Mutations in an antibody Fv against an AbrB/MazE/SpoVT family protein

The target is an AbrB/MazE/SpoVT family DNA-binding domain-containing protein from a Nitrososphaerota archaeon.

Target sequence: MTNEVLLETTVLSRGERTTVPQRVKELLKLRSTPGKLTKLLWTQEGDEIVVTRGTPQSSFMKTLLSSDGTAAVPKHVREALKLKWTPDKAERILWIQKGNKIIVARYTEVESHILA

Starting heavy and light chains, each numbered sequentially: VH: QVQLQQSDAELVKPGASVKISCKASGYDFTDVEIHWVKQKPEQGLEWIGYIVMYDGFAKYNEKFKGKATLTADKSSSTAYMQLNSLTSEDSAVYFCKMGAFAYWGQGTTLTVSS VL: DIVMTQSQKFMSTSLGNRVSVTCKASQNIYNSLAWFQQKPGQSPKTLIYSADKRFSGVPDRFTGSGSGTDFTLTINNVQSEDLAEYFCQQYYPSPLTFGGGTKLEIK

Modelled complex:
């Protein structure tokens, strides 16, 4: 799998939120601005969930990057990746650089080969 | 121009609760978070938490969990902080702030008299 | 929790001088640092965000510098209205934490 780099694994936390890795913020050039929160755009491209920055389109899902570095994971993304938050289990999210794109995926034992 | 107007000073008895408001004007309030900060006269500033106006998600400094409750009313562009089980240690000036660092409210002085 | 240290609690200077207020973070906070000014009996006012960006309406004699753990607020051509207390604040990660403040007096 050339051009794919695991950047970080994060967890789905209370409130259906996850930490956005610092490296993802750097690669997407997400910057703090006065008064307004930065938008994260989520879209599905085939079987992949892509996170990007830019102008929203009708198929894009928007969440806000909070000042603590977390963002809500959109319902459609949670459904597509089969992510659930429960008090007893923290589902994990892989953040992958694939060429010019940032991809998110659910951590499974099948995905563990990327971590090694 | 952005303005954050906080509710008036409060004088309350120990054990009571108080709810401080922070109303925003001159801005699209849905894409912001409102932070709350405590300042005592001879002590530093303490961050209490924030609320995201868009979806009502609140995050708290662990020190203030159980003490503070953050809520928001998008229709009136108003954020609220409720402080419970007040003691003299809660006497302070409380600020709301737009985002992590931007515009500050004028402050609300809370005095808890024994 | 990240400890923000302002080792200079009190500074004194003269009109027109240049002063530097320092702030040190206990761990890397990248550029997630703000500076604010508070005059007695007033709310804080934001001077600098992202370590080196001036907030709207802030005179260009205020400059911020640094990254990682060591940060500086520089006030050039100090004026009488700069008599205030200056605080740094980090905003990555939570909880947000403040420096202890530096009081600037003008002789």
């Amino acid at each position: 799998m050339t051009n794919e780099v695991l950047l970080e694994t994060t967890v789905l936390s209370r409130g259906e939120r996850t930490t956005v890795p610092q490296r993802v913020k750097e690669l997407l050039k997400l910057r703090s601005t006065p008064g307004k929160l930065t938008k994260l755009l989520w879209t599905q491209e085939g079987d992949e969930i892509v996170v990007t920055r830019g102008t929203p389109q009708s198929s894009f899902m928007k969440t806000l990057l909070s000042s603590d570095g977390t963002a809500a994971v959109p319902k459609h993304v949670r459904e597509a990746l089969k992510l659930k938050w429960t008090p007893d289990k923290a589902e994990r999210i892989l953040w992958i650089q694939k060429g010019n794109k940032i991809i998110v995926a659910r951590y499974t034992e099948v995905e563990s080969h990327i971590l090694a | 121009q952005v303005q954050l107007q906080q509710s008036d000073a409060e004088l309350v008895k120990p054990g009571a609760s108080v709810k401080i408001s922070c109303k925003a004007s001159g801005y699209d309030f849905t894409d912001v978070e409102i932070h709350w900060v405590k300042q005592k006269p001879e002590q530093g500033l303490e961050w209490i938490g924030y609320i995201v106006m868009y979806d009502g998600f609140a995050k708290y400094n662990e020190k203030f969990k159980g003490k503070a409750t953050l809520t928001a009313d998008k229709s009136s562009s108003t954020a609220y902080m409720q402080l419970n089980s007040l003691t003299s240690e809660d006497s302070a000036v409380y600020f709301c702030k737009m985002g992590a660092f931007a515009y500050w409210g004028q402050g609300t002085t809370l005095t808890v008299s024994s | 929790d990240i400890v923000m240290t302002q080792s200079q609690k009190f500074m004194s200077t003269s009109l027109g001088n240049r002063v530097s207020v320092t702030c040190k973070a206990s761990q890397n906070i990248y550029n997630s640092l703000a500076w604010f000014q508070q005059k007695p009996g007033q709310s804080p006012k934001t001077l600098i965000y992202s370590a080196d960006k001036r907030f709207s309406g802030v005179p260009d004699r205020f400059t911020g510098s640094g990254s990682g753990t060591d940060f500086t607020l520089t006030i050039n051509n100090v004026q009488s209205e700069d008599l205030a207390e200056y605080f740094c604040q980090q905003y990555y990660p939570s909880p947000l934490t403040f420096g202890g403040g530096t009081k600037l007096e003008i002789k």

Every structure and binding effect described here is predicted by computation, not measured.

(1) The first variant carries light Y91L and S94R. Light Tyr91 lies at the edge of contact with target Ser32 and Ser67, and light Ser94 grazes target Asp68. The predicted verdict is much worse binding than the starting design. No reliable complex emerges, and the starting design is retained. An arginine near Asp68 might seem complementary, but its length, or the loss of the tyrosine ring, may disturb the fit of CDR-L3.

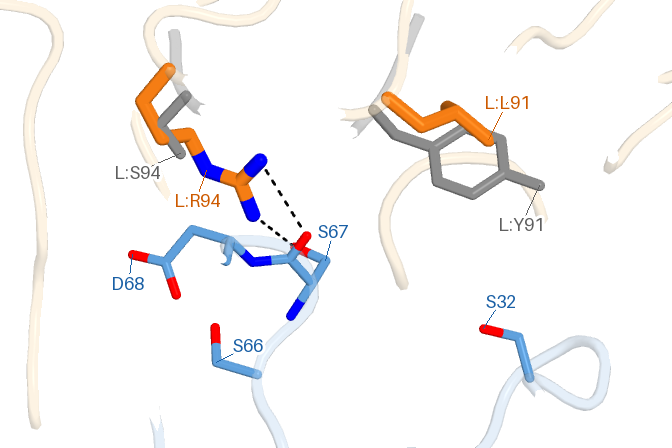
Light S94R and Y91L beside target Ser32, Ser66, Ser67 and Asp68, with old side chains in gray, new ones in orange and target residues in blue. Each close-up shows one of several predicted models, with close polar atoms joined by dashes; the discussion ignores those that don't recur across predictions.

(2) Heavy Y50R is paired with light Y49L. Heavy Tyr50 rests against target Ser66 and Asp68 and hydrogen-bonds to the latter, while light Tyr49 lies against target Pro34. If both mutations are introduced, binding is predicted to weaken sharply. The variant cannot be placed with confidence and is dropped. Aromatic rings offer flat surfaces to proline and to loops, which arginine and leucine probably reproduce poorly, although either mutation could be responsible.

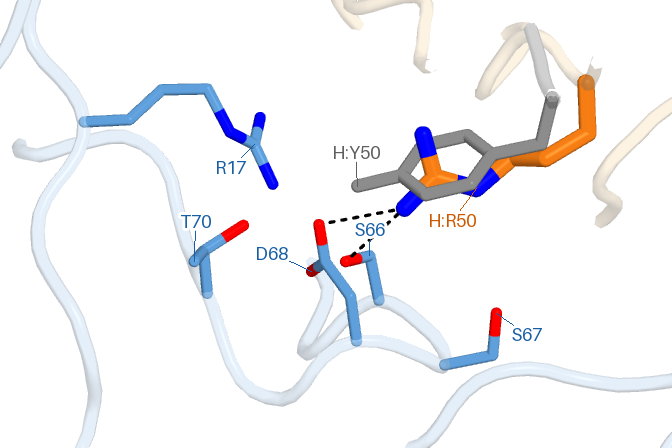
Heavy Y50R with target Arg17, Ser66, Ser67, Asp68 and Thr70.

(3) This variant combines heavy E33D and G56L. Heavy Glu33 contacts target Leu37 and hydrogen-bonds to target Ser66 and Ser67, including the Ser67 backbone; heavy Gly56 has no stable contact. Against the best design so far, the pair is predicted to give a better binder, and both mutations are carried forward. Asp33 keeps the Leu37 contact and the Ser67 bonds but loses Ser66, and Leu56 makes no lasting contact. Heavy Tyr54 now meets target Lys62, and the backbone of heavy Ala100 bonds to Ser67. The shorter acid may let the neighboring loops settle closer, though an indirect effect of Leu56 is also possible.

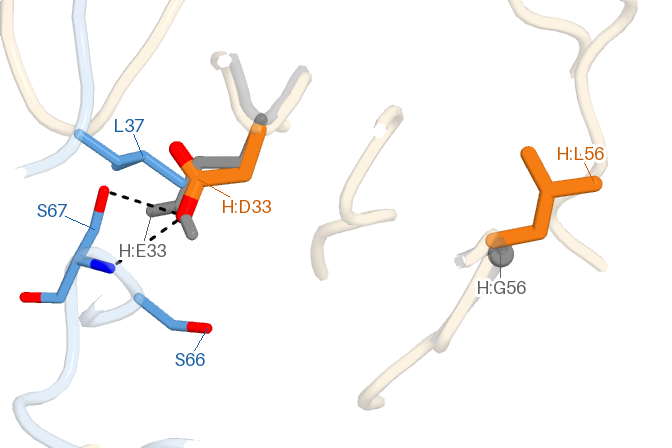
Heavy E33D and G56L with target Leu37, Ser66 and Ser67.

(4) The mutations are heavy V32I and A100H. Heavy Val32 brushes target Gly35 and Leu37, and heavy Ala100 forms the backbone bond to target Ser67. In the prediction, the variant behaves as a severely compromised binder. It has no dependable bound arrangement and is set aside. A backbone bond requires close approach, which a histidine ring could obstruct, but the two mutations are not separated here.

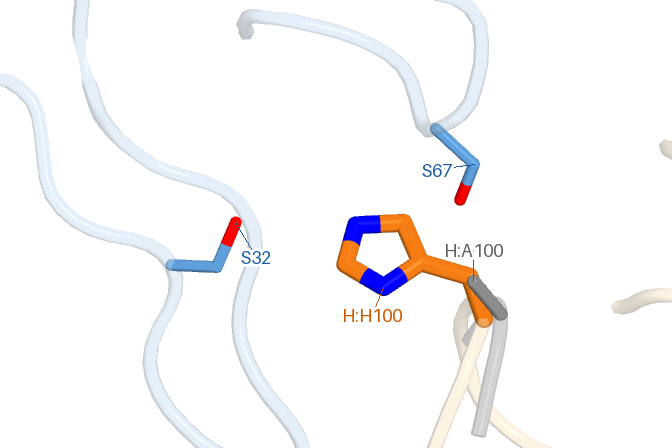
Heavy A100H near target Ser32 and Ser67.

(5) Heavy T30Q accompanies heavy A102V. Heavy Thr30 is marginally in contact with target Leu64, and heavy Ala102 sits against target Pro34. For predicted binding, the pair is strongly detrimental. The complex is too uncertain to interpret, and neither mutation is kept. One possibility is that a branched valine crowds Pro34 where a methyl group fits.

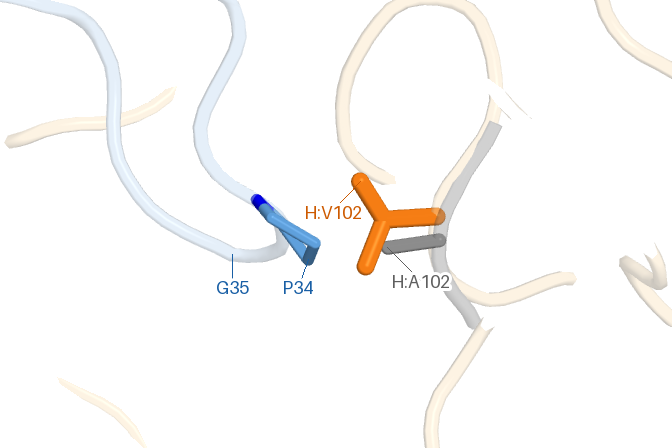
Heavy A102V beside target Pro34 and Gly35.

(6) Heavy D31E is combined with light Y30R. Heavy Asp31 shares a backbone hydrogen bond with target Leu37, and light Tyr30 leans on target Gln22. The computed verdict is worse binding, so the variant is not adopted. Glu31 keeps the backbone bond, touches target Leu64 and forms salt bridges with target Lys36, Lys39 and Lys62. Arg30 retains Gln22 and pairs with target Glu26. Other contacts appear, while heavy Tyr54 leaves Lys62. These contacts do not explain the decline, although exposed salt bridges often gain little over interactions with water.

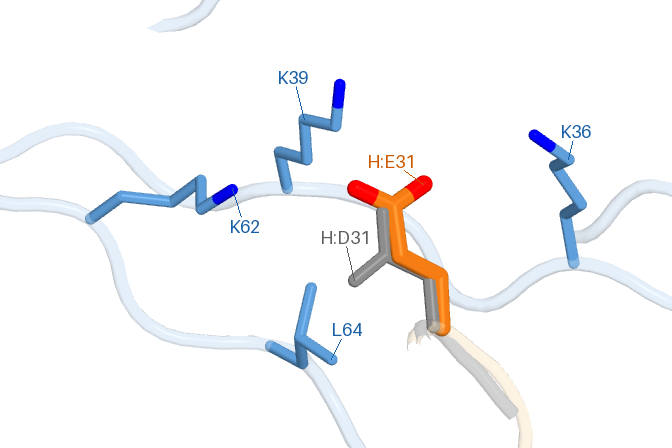
Heavy D31E with target Lys36, Lys39, Lys62 and Leu64.

(7) This variant carries heavy V32Y, D33E, Y54D and A58T. Heavy Val32 skims target Gly35 and Leu37, and heavy Asp33 engages Leu37 and target Ser67. Heavy Tyr54 covers target Lys62 and Leu64, while heavy Ala58 just reaches target Arg14. If these mutations are introduced, binding is expected to weaken, and none is retained. Glu33 recovers target Ser66, but Tyr32 adds no firm contact, Asp54 keeps only Leu64, and Thr58 loses touch with the target. Heavy Tyr27 also parts from target Lys36, and the heavy Ala100 bond to Ser67 disappears. These losses may outweigh the recovered contact.

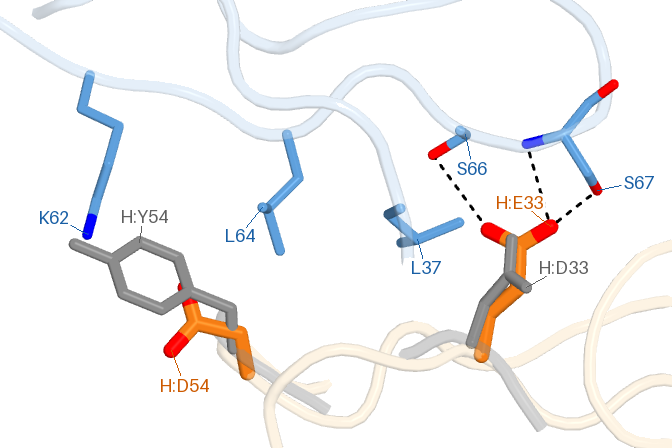
Heavy D33E and Y54D with target Leu37, Lys62, Leu64, Ser66 and Ser67.

(8) Heavy V32I, D33E and A100G are joined by light S32W. Heavy Val32 makes glancing contact with target Gly35 and Leu37, heavy Asp33 touches Leu37, and both Asp33 and heavy Ala100 bond to target Ser67. Light Ser32 has no persistent partner. Against the best design so far, the set is predicted to give a much better binder, and all four mutations are carried forward. Heavy Ile32 meets target Lys36, Glu33 bonds to target Ser66 as well as Ser67, and Gly100 preserves the backbone bond. Light Trp32 hydrogen-bonds to target Gln22 and lies against target Lys25. Its large ring plausibly adds useful surface on this helix, though its share of the gain is unknown. That Ile32 is accommodated here points toward His100 as the problem in variant 4.

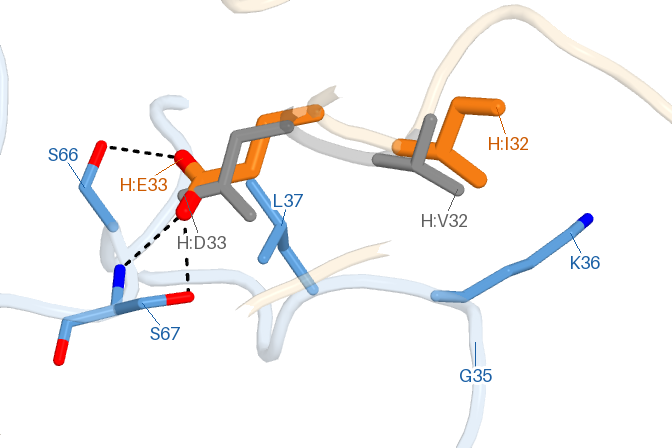
Heavy D33E and V32I with target Gly35, Lys36, Leu37, Ser66 and Ser67.

(9) Heavy F101I is paired with light F55W. Heavy Phe101 spans target Ser32, Thr33 and Pro34, and light Phe55 also contacts Pro34. The variant is modelled as a compromised binder and is discarded. Trp55 maintains the Pro34 contact, whereas Ile101 only grazes target Ser32. The likely cost is the loss of a flat ring able to cover this stretch of loop.

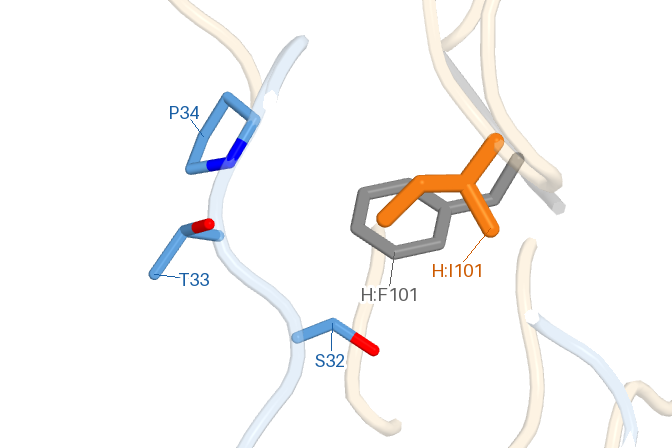
Heavy F101I with target Ser32, Thr33 and Pro34.

(10) The mutations are heavy K59H and F101W with light S94A and L96G. Heavy Phe101 covers target Ser32 to Pro34. The other residues surround target Asp68: heavy Lys59 forms a salt bridge, light Ser94 a hydrogen bond, and light Leu96 a faint contact. For binding, the set is predicted to be highly detrimental. No credible complex is obtained, and the mutations are dropped. Removing a charge partner and a hydroxyl from Asp68 is probably costly, and tryptophan may also be too large at heavy position 101.

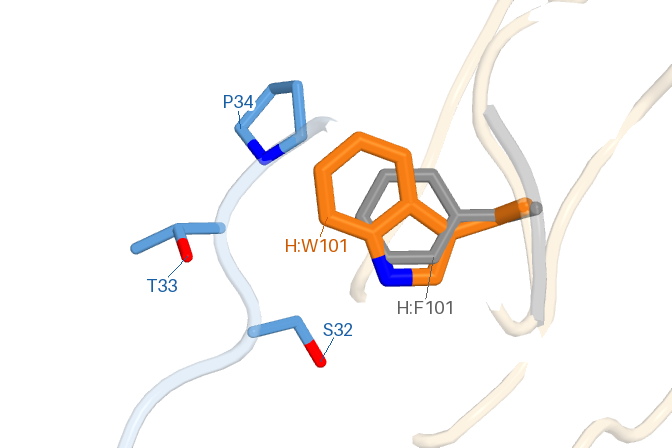
Heavy F101W, overlaid on the earlier design's pose, with target Ser32, Thr33 and Pro34.

(11) This variant combines heavy T30D and Y54V. Heavy Thr30 brushes target Leu64, and heavy Tyr54 lies against Leu64 and target Lys62. The predicted verdict is improved binding, and both mutations are carried forward. Asp30 and Val54 touch Leu64 only lightly. Heavy Tyr27 gains a hydrogen bond to the backbone of target Pro34, while heavy Asp31 loses a salt bridge with Lys62. The contacts explain the gain only in part; a small shift of CDR-H1 toward the Pro34 loop may be worth more than contact with Lys62.

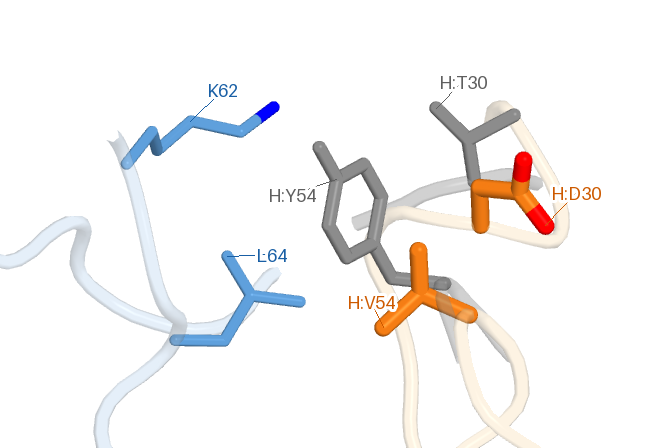
Heavy Y54V and T30D near target Lys62 and Leu64.

(12) Heavy V54I, D55S and F101L are combined with light Y30Q. Heavy Val54 skims target Leu64, and heavy Asp55 skims target Arg17 and Ala72. Heavy Phe101 rests on target Ser32 to Pro34, and light Tyr30 on target Gln22. If the set is introduced, binding is expected to weaken greatly. The binding geometry becomes uncertain, and the variant is not kept. Losing aromatic surfaces at separate sites is a plausible cause, but no single mutation can be blamed.

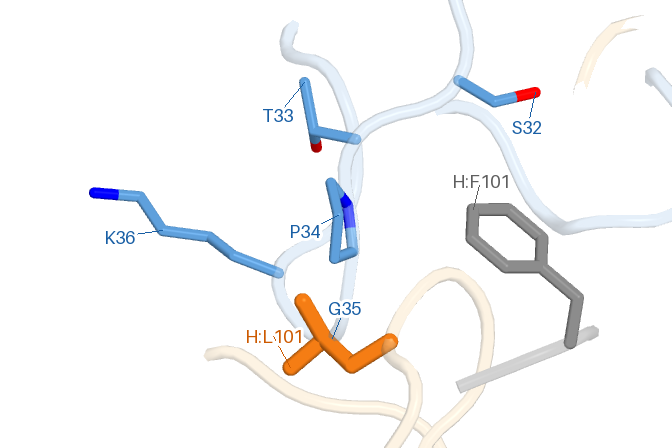
Heavy F101L, superimposed on the earlier design's pose, with target Ser32, Thr33, Pro34, Gly35 and Lys36.

(13) The variant carries heavy D30T, G100A and F101Y with light N31K. Heavy Asp30 grazes target Leu64, heavy Gly100 bonds through its backbone to target Ser67, and heavy Phe101 spans target Ser32 to Pro34. Light Asn31 has no stable contact. Against the best design so far, the set is predicted to give a poorer binder and is not retained. Ala100 keeps the backbone bond, but Thr30 and Lys31 have no steady partner, and Tyr101 holds only Pro34. Heavy Tyr27 loses its Pro34 bond, and both it and heavy Tyr103 leave target Gly35. The added hydroxyl may shift the ring and loosen the hold on this loop, although the accompanying mutations could contribute.

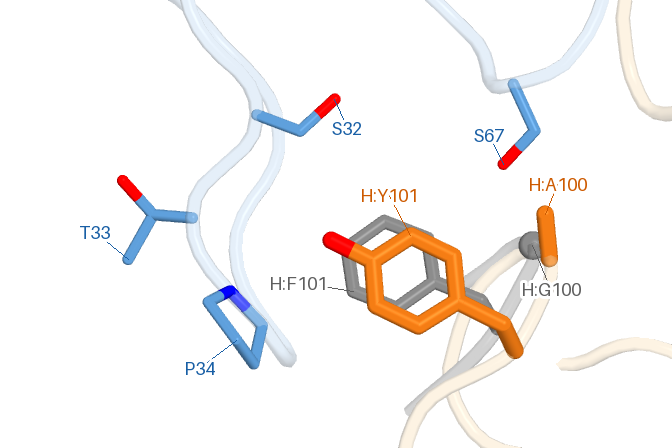
Heavy F101Y and G100A with target Ser32, Thr33, Pro34 and Ser67.

(14) The mutations are heavy D30N and D31G. Heavy Asp30 borders target Leu64, and heavy Asp31 makes the backbone bond with target Leu37. The variant is predicted to behave as a badly compromised binder and is set aside. Asn30 still grazes Leu64, but Gly31 loses the bond and only brushes Leu37 and Leu64. Light Leu96 gains contact with target Asp68, while heavy Phe101, heavy Tyr103 and light Tyr91 lose target Thr33, Gly35 and Ser32, respectively. Glycine may make CDR-H1 too flexible, and removing both acids may reduce attraction to nearby target lysines.

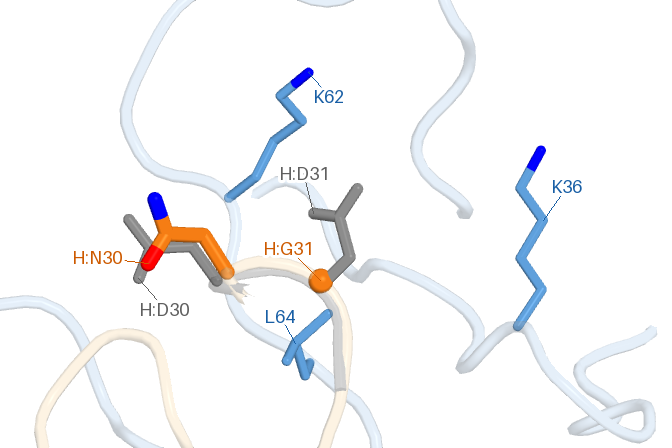
Heavy D31G and D30N with target Lys36, Lys62 and Leu64.

(15) Heavy D30T is paired with light W32S. Heavy Asp30 lightly touches target Leu64, while light Trp32 bonds to target Gln22 and rests against target Lys25. For computed binding, the pair is strongly detrimental, and it is dropped. Thr30 keeps the faint Leu64 contact, but the new serine makes no lasting contact. The bonds from heavy Tyr27 to target Pro34 and from light Tyr91 to target Ser32 vanish, while light Tyr92 gains target Asp68 and Gly69. Variant 13 also contains D30T and declines less, which suggests, without isolating it, that the tryptophan matters.

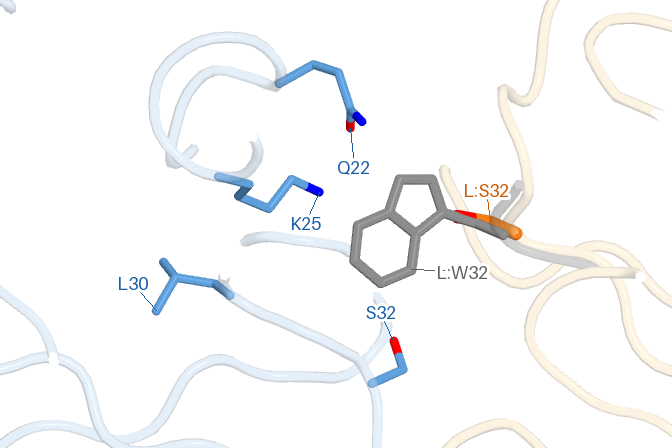
Light W32S with target Gln22, Lys25, Leu30 and Ser32.

(16) Heavy E33T is combined with light Y49H. Heavy Glu33 contacts target Leu37 and bonds to target Ser66 and the Ser67 backbone; light Tyr49 lies against target Pro34. The predicted verdict is much worse binding. No trustworthy complex results, and neither mutation is kept. Threonine lacks the carboxylate shared by glutamate and aspartate, both of which engage this serine loop, and histidine may cover Pro34 less well.

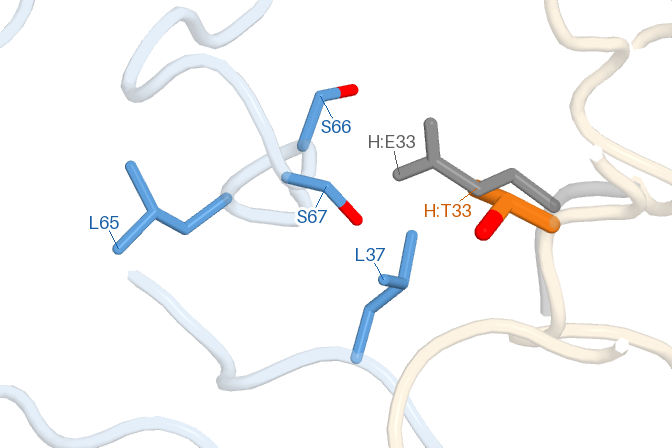
Heavy E33T, placed on the earlier design's pose, with target Leu37, Leu65, Ser66 and Ser67.

The best design overall is variant 11, whose interface is confidently modelled and whose predicted binding is far better than that of the starting design. It carries heavy T30D, V32I, Y54V, G56L and A100G and light S32W, with heavy position 33 back at glutamate.

Final sequences: VH: QVQLQQSDAELVKPGASVKISCKASGYDFDDIEIHWVKQKPEQGLEWIGYIVMVDLFAKYNEKFKGKATLTADKSSSTAYMQLNSLTSEDSAVYFCKMGGFAYWGQGTTLTVSS VL: DIVMTQSQKFMSTSLGNRVSVTCKASQNIYNWLAWFQQKPGQSPKTLIYSADKRFSGVPDRFTGSGSGTDFTLTINNVQSEDLAEYFCQQYYPSPLTFGGGTKLEIK

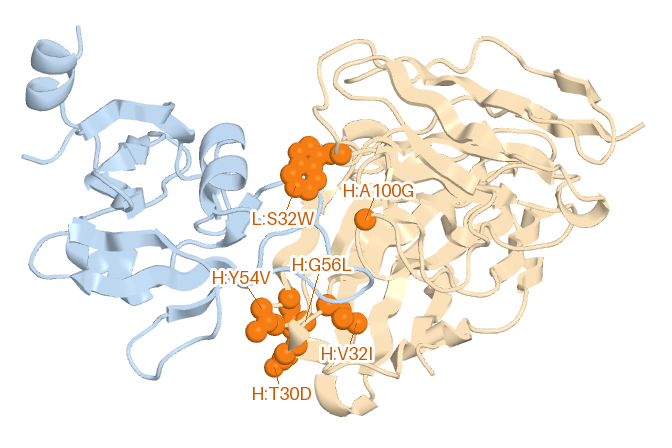
The whole final complex, with the target in pale blue, the binder in pale orange and side chains that differ from the start as orange spheres.

The predictions favor a binder that holds two target loops and a helix, although mutations made in groups leave individual contributions uncertain. The loop from target Ser32 to Leu37 suits aromatic cover from heavy Tyr27, Phe101 and Tyr103 and light Tyr49 and Phe55, together with a small heavy Ala102 and the backbone bond from heavy Asp31. The loop from target Ser66 to Asp68 suits polar partners. An acid at heavy position 33, heavy His35 and the backbone of glycine or alanine at heavy position 100 serve the serines, while heavy Tyr50, heavy Lys59 and light Ser94 serve Asp68. On the helix, target Gln22 and Lys25 favor the rings of light Tyr30 and Trp32.

The predictions argue against replacing heavy Phe101, adding bulk at heavy positions 100 or 102, placing glycine at heavy position 31, or removing the partners of target Asp68. Extra salt bridges at the rim do not ensure better predicted binding, and contact with target Lys62 appears dispensable.